# Antibody variants against a stress-response A/B barrel protein

The target is a stress-response A/B barrel domain-containing protein from Actinomycetes, and the binder is an antibody Fv, numbered sequentially along each chain. All structures here are predictions, and every effect on binding is computed from them rather than measured.

Target: MLEHYVLFAAAEGRDADLETALAEFTDAIAGDCAALHEISWGRNINPSGLQRGFGHGCLARLDDDGLSQYWDHPAHQRLLGQLDELCSERFAMDHHSGIATAATNLETPTTRSTR

Starting design: VH: EVQLVESGGGLVQPGGSLRLSCAASGFTLDYYWMNWVRQAPGKGLEWVGEIRISVYGDTTHYAESVKGRFTISRDDSKNSLYLQMNSLKTEDTAVYYCARTQYERGSSERGGRVLDPWGQGTTVTVSS VL: DIVMTQTPLSLSVTPGQPASISCKSSQSLVSSLGNNFLNWVLQKPGQSPQRLIYEASKRFSGVPDRFSGSGSGTDFTLKISRVEAEDVGVYYCMQSFGLITFGQGTKLEIK

Folding the sequences together gives this model.
Amino acid sequence: MLEHYVLFAAAEGRDADLETALAEFTDAIAGDCAALHEISWGRNINPSGLQRGFGHGCLARLDDDGLSQYWDHPAHQRLLGQLDELCSERFAMDHHSGIATAATNLETPTTRSTR
Amino acid sequence: EVQLVESGGGLVQPGGSLRLSCAASGFTLDYYWMNWVRQAPGKGLEWVGEIRISVYGDTTHYAESVKGRFTISRDDSKNSLYLQMNSLKTEDTAVYYCARTQYERGSSERGGRVLDPWGQGTTVTVSS
Amino acid sequence: DIVMTQTPLSLSVTPGQPASISCKSSQSLVSSLGNNFLNWVLQKPGQSPQRLIYEASKRFSGVPDRFSGSGSGTDFTLKISRVEAEDVGVYYCMQSFGLITFGQGTKLEIK
């Protein structure tokens, strides 16, 4: 799996508009992109003070070779066109899945989830 | 397949008006920034203008050479882009292309825009 | 407006020989993240323009590896390592840092 993260710094006064755009984007692409397994977005609720101005995030879980299908999807292209107005900064990170399983209580999927 | 087809070109006298159309197929046009680009006979490409998407409706930008005379619009129900050209000058004689803004993978910034696809073009001739 | 200046405006090249096209911008095209918003576009005879290079150096899918882009800031170069007959056309640099502008074009012909 490819784990695709994006953090967003909303432009001044645009938090609510960014949230609307992220909600519409995730709703439109979920179940309509074969390479996309899971997607979520939310406000940055990190308590440590390491937010660095990024108040929102989006996480997409993709096939290892699925980034181009996701990127080219019309809903994602629409979001990219909106972000010019809605964001002052963005930060992205991608990595392949490498999930370590805790040794104590395993009631849920491992690194190679079958969902 | 994604495709753009321009129409509405023709011969018009200086000072006249003309409306160009660009029909999109294979994608929803109002999800994307759209552009008009022109090419005068024997000359290079000139960007004419764009229509963007915005929370409060679409916004437009134009090259200085056409500002105040040309208007870009779109019609969601017809999946079509338009260029209204008024007060036409002989210098506006060109092939007019519509082109879709696409963001290439690995480029999450506004500047990472490319134009793809392009239409086949429609010819406008402004002549006395 | 960002002015894009190409040199030369015309090239005549023997097949199999290299070609090099320069593009200069009136202001820096580099973002705060280090990305150069310079594209190369090819218009073959009788055809619509087509994409070639984005972000100064990245080839679009289907573009042969004999095409390479380089440069940063205000100075950019497109190179063709060995020109083929199908490479004939007009090459444009295009900046997308601001409102889009094109260079004047460089016409590539086969000798």

The Fv sits on a helical face of the target through its heavy chain. In CDR-H1, heavy Y31 and Y32 lie against target P74, while heavy W33 meets target G81 and D84. CDR-H3 runs past target Q77, L80 and W71, with heavy R105 reaching target L67 and S68. Heavy R52 and R110 both form salt bridges with target D84. Each mutant is made from, and compared with, the best design so far, which I call the parent.

## 1. Heavy S108G

Heavy S108G leaves computed binding about level, and the parent stays. This CDR-H3 serine only grazes target W71 and the glycine has no lasting contact, so there seems little to lose.

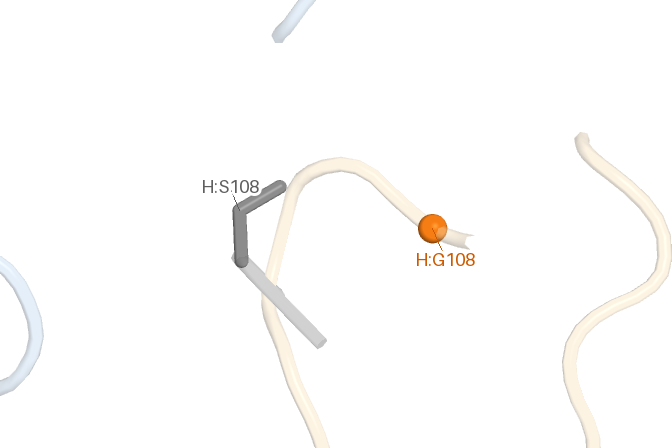
Heavy S108G, with the old binder overlaid on the new pose and no target residue close enough to draw; close-ups show old side chains in gray, new ones in orange and target residues in blue. The close-ups each come from a single predicted structure, whose polar contacts are dashed; the text counts only contacts that most of the models share.

## 2. Heavy Y32R/G106S

With heavy Y32R/G106S, computed binding goes down. The tyrosine rests on target P74 and Q77, whereas the arginine keeps only Q77, and neighbouring heavy Y31 also lets go of target P74. In CDR-H3, the serine brushes target W71 much as the glycine does. Uncovering the proline is a plausible cost, though the two edits cannot be separated.

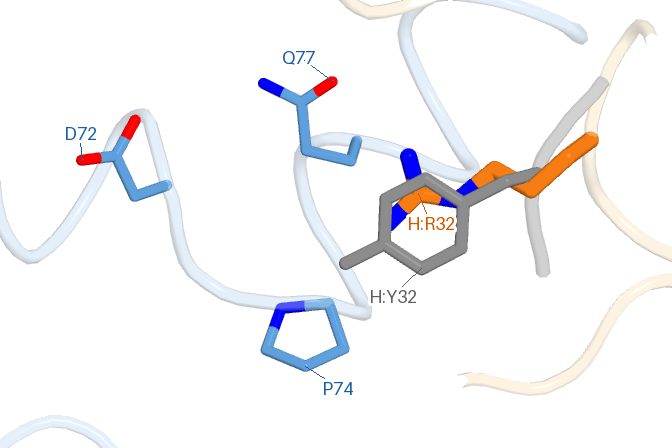
Heavy Y32R beside target D72, P74 and Q77.

## 3. Heavy R52H/Y103L

Computed binding falls sharply for heavy R52H/Y103L. In the parent, the CDR-H2 arginine pairs with target D84, while the CDR-H3 tyrosine covers target L80 and G81 and hydrogen-bonds through its backbone to target W71 and Q77. The mutant cannot be placed reliably. Histidine is shorter and mostly neutral, and leucine lacks a flat ring to lay over a helical glycine, so either could be responsible.

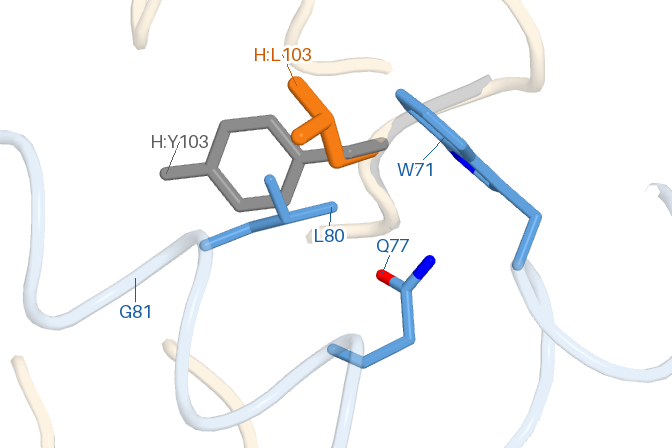
Heavy Y103L, overlaid on the parent's pose, with target W71, Q77, L80 and G81.

## 4. Heavy G106Y

Heavy G106Y makes no real difference to computed binding and is not kept. Where the glycine skims target W71, the tyrosine lies against target L67, S68 and W71 and hydrogen-bonds to the S68 backbone. Heavy R105 meanwhile leaves target L67 and gains a salt bridge to target D72. The two neighbours may simply be trading the same surface.

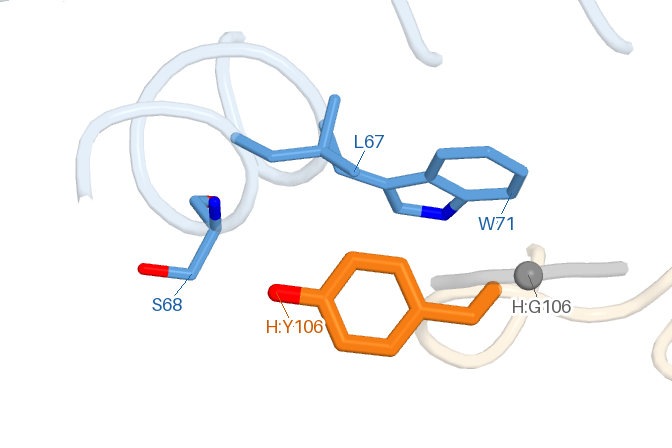
Heavy G106Y with target L67, S68 and W71.

## 5. Heavy Y32F

Heavy Y32F sends computed binding down. The edit removes only the hydroxyl from the ring resting on target P74 and Q77, yet the pose becomes uncertain. I suspect a polar tip suits this site, although the parent shows no hydrogen bond that would explain it.

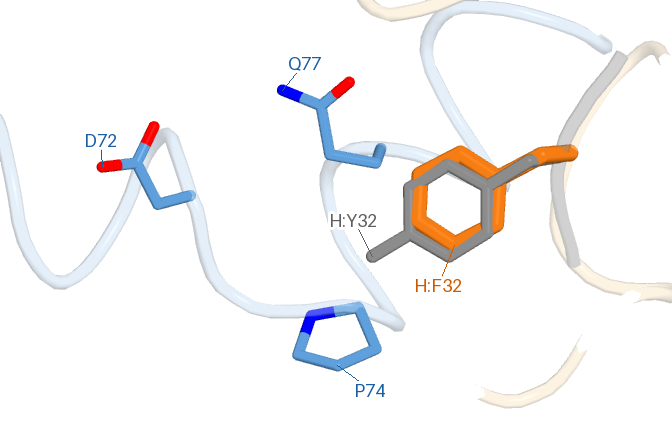
Heavy Y32F near target D72, P74 and Q77.

## 6. Heavy R105F

Computed binding goes up with heavy R105F, and this mutant becomes the parent. Both side chains touch target L67, S68 and W71, but a neutral aromatic ring probably suits the leucine and tryptophan better than a flexible, charged chain. The loop also adjusts: heavy S107 gains a backbone hydrogen bond to target W71 as heavy Y103 loses one, and the backbone of heavy R110 bonds to target D84.

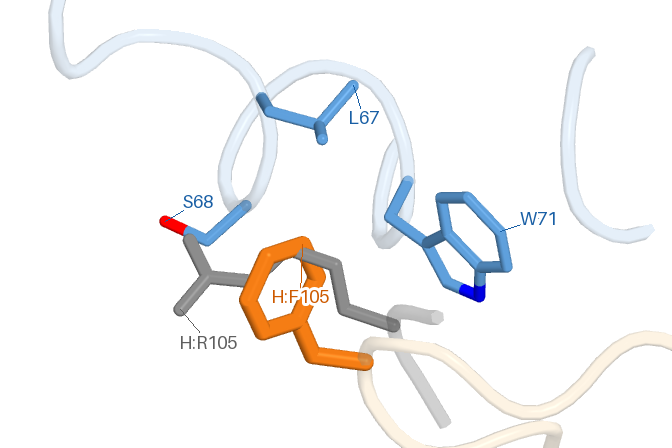
Heavy R105F with target L67, S68 and W71.

## 7. Heavy S107R

For heavy S107R, computed binding drops. The serine's backbone hydrogen bond to target W71 gives way to glancing contacts with target W71 and L80. A small residue may be what lets the main chain approach closely.

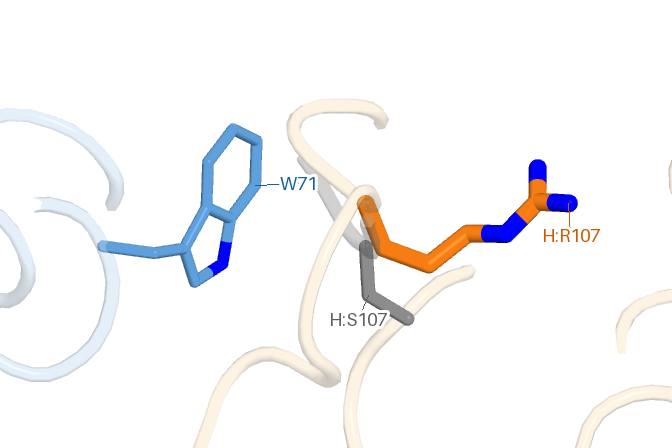
Heavy S107R beside target W71.

## 8. Heavy E104P/light F60A

Heavy E104P/light F60A raises computed binding, and both edits are carried forward. The proline keeps the glutamate's backbone hydrogen bond to target W71, and light position 60, in CDR-L2, has no stable target contact either way. Elsewhere, heavy S54 loses its bond to target E85 and heavy Y103 its packing against target Q77, so the contacts do not explain the gain. Proline might stiffen CDR-H3 in a useful shape, but neither edit is tested alone.

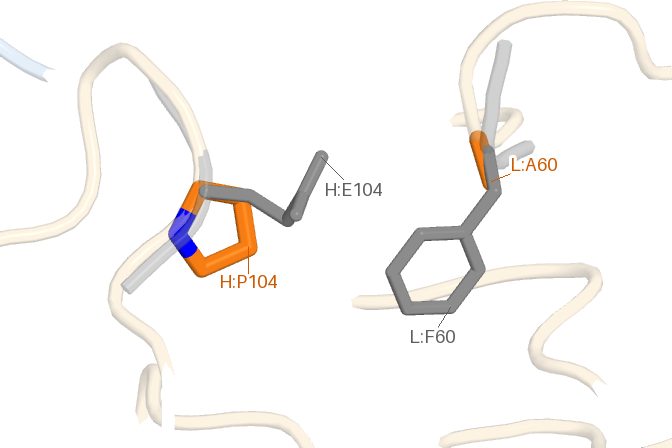
Heavy E104P/light F60A, with no target residue near enough to draw.

## 9. Heavy Y31I/F105R

Computed binding goes far down with heavy Y31I/F105R. In the parent, the tyrosine spans target P74, A75 and R78, and the phenylalanine covers target L67, S68 and W71. The mutant has no dependable pose, perhaps because two separate patches lose their aromatic partners at once.

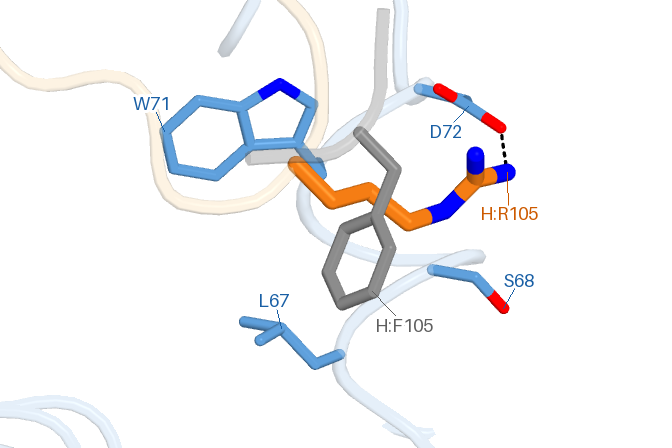
Heavy F105R with target L67, S68, W71 and D72.

## 10. Heavy F105R

On its own, heavy F105R lowers computed binding. The arginine still reaches target L67, S68 and W71 and even adds a hydrogen bond to S68, which apparently does not make up for the ring. The fall is smaller than in the previous mutant, suggesting that heavy Y31I adds a cost there.

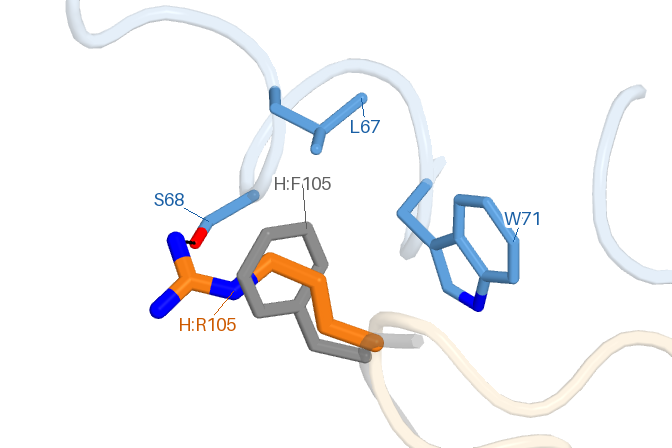
Heavy F105R beside target L67, S68 and W71.

## 11. Heavy S108R

Heavy S108R brings computed binding down steeply. In this parent the serine nestles against target W71, with its backbone hydrogen-bonded to target R90. No trustworthy pose emerges for the arginine, which may be too bulky and would put a positive charge near target R90. Either reason fits the tolerance of glycine in the starting design.

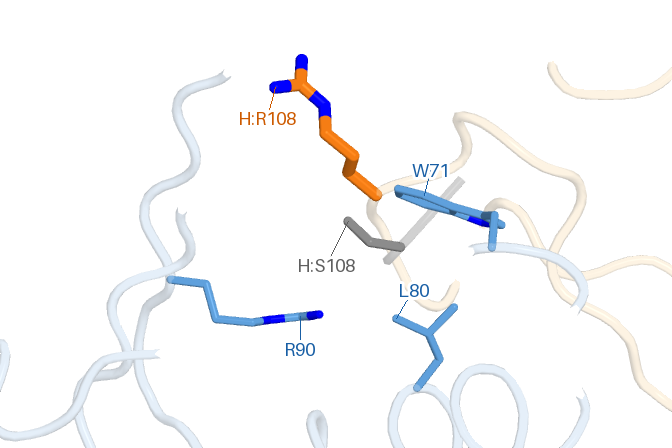
Heavy S108R, overlaid on the parent's pose, with target W71, L80 and R90.

## 12. Heavy Y32S

A large drop in computed binding follows heavy Y32S. The mutant's placement is uncertain, but serine is probably too short to cover target P74 and Q77 as the tyrosine does. A hydroxyl without the ring appears insufficient.

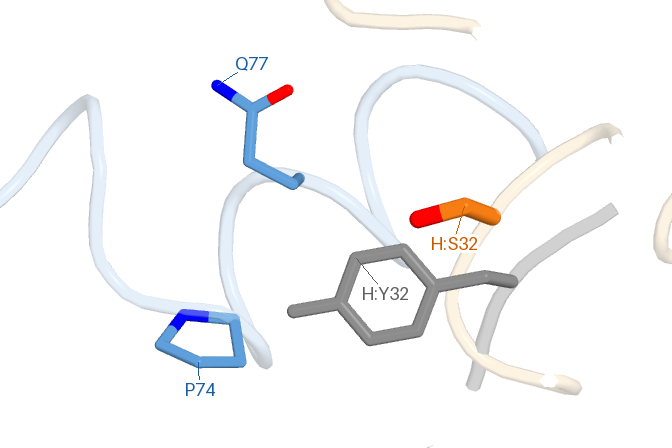
Heavy Y32S with target P74 and Q77.

## 13. Heavy Y32W/G106S

With heavy Y32W/G106S, computed binding goes down a long way. The parent has the tyrosine on target P74 and Q77 and the glycine just reaching target W71; the mutant finds no convincing pose. Tryptophan may be too large, though the serine could contribute. Every mutant that replaces heavy Y32 has fared worse, which suggests a site matched to tyrosine in both size and polarity.

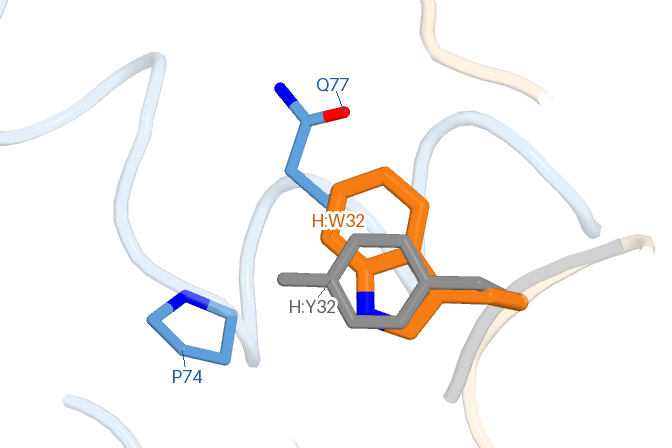
Heavy Y32W, overlaid on the parent's pose, with target P74 and Q77.

## 14. Heavy R110N

Computed binding falls heavily with heavy R110N. The arginine lies against target D84 and forms a salt bridge with it, whereas the asparagine hydrogen-bonds to target R90 instead. Heavy Y31 also slips off target A75, and heavy S108 off target W71. A short, neutral amide seems a poor substitute for the arginine's reach and charge.

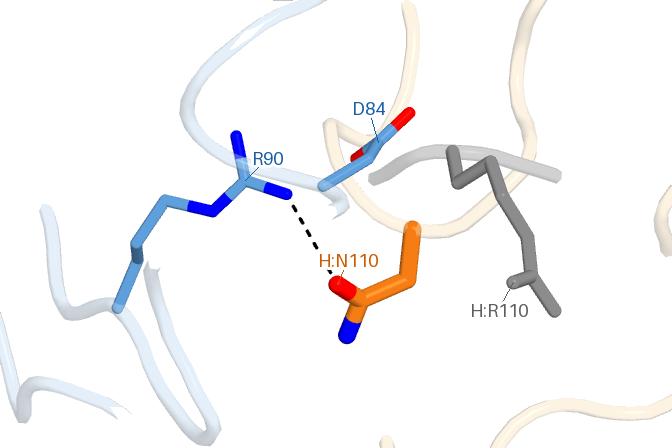
Heavy R110N, with the old binder overlaid on the new pose, beside target D84 and R90.

## 15. Heavy W33D

Heavy W33D takes computed binding up, giving a new parent. The tryptophan touches target G81 and hydrogen-bonds to its backbone, while the aspartate makes no persistent target contact. Heavy R52 now bonds to that backbone, heavy Y56 bonds to target E85, and heavy Y103 regains its packing against target Q77, although heavy R110 no longer packs against target D84. The benefit looks indirect: removing the bulky ring may let CDR-H2 settle onto the helix.

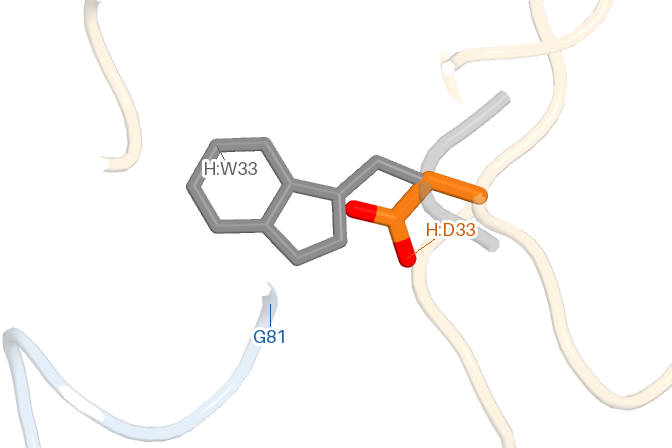
Heavy W33D near target G81.

## 16. Heavy F105W

Under heavy F105W, computed binding goes down. The tryptophan covers the same target L67, S68 and W71, but CDR-H2 rearranges. Heavy Y56 leaves target G81, Q82 and E85 for target D17, while heavy R52 gains a salt bridge to target D84. The larger ring may shift the whole Fv, making phenylalanine the better fit.

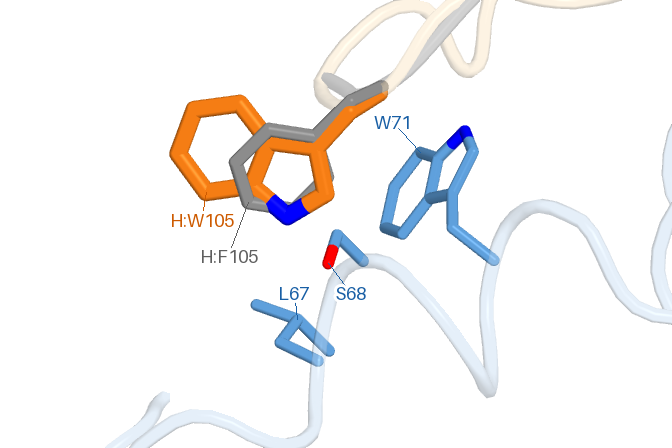
Heavy F105W with target L67, S68 and W71.

## The final design and what the target wants

The best design is mutant 15, carrying heavy W33D/E104P/R105F and light F60A. Its computed binding is far above that of the start, and its interface is predicted with confidence.

Final design: VH: EVQLVESGGGLVQPGGSLRLSCAASGFTLDYYDMNWVRQAPGKGLEWVGEIRISVYGDTTHYAESVKGRFTISRDDSKNSLYLQMNSLKTEDTAVYYCARTQYPFGSSERGGRVLDPWGQGTTVTVSS VL: DIVMTQTPLSLSVTPGQPASISCKSSQSLVSSLGNNFLNWVLQKPGQSPQRLIYEASKRASGVPDRFSGSGSGTDFTLKISRVEAEDVGVYYCMQSFGLITFGQGTKLEIK

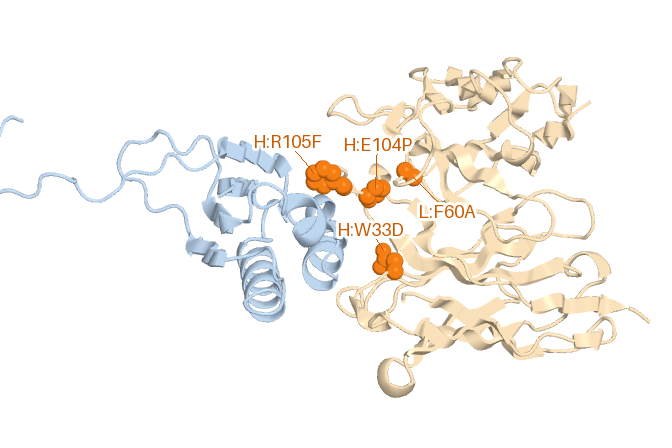
The whole final complex, with the target pale blue, the binder pale orange and the side chains that differ from the start as orange spheres.

The predictions favor aromatic rings along the target's helical face: phenylalanine at heavy 105 on target L67, S68 and W71, and tyrosine at heavy 32 on target P74 and Q77. Heavy Y31 on target P74, A75 and R78, and heavy Y103 on target Q77, L80 and G81, also look worth keeping, though both are changed only in double mutants.

They also favor small residues at heavy 107 and 108, whose backbones bond to target W71 and R90 respectively, and arginine at heavy 110 beside target D84. Aspartate is preferred to tryptophan at heavy 33, with heavy R52 and Y56 bonding to the backbone of target G81. Heavy D30 and I53, both untested, meet target R78. Proline at heavy 104 is supported only together with light A60.

The changes to avoid, by these predictions, are replacing heavy Y32, putting arginine at heavy 105, 107 or 108, enlarging heavy 105 to tryptophan, and shortening heavy R110 to asparagine.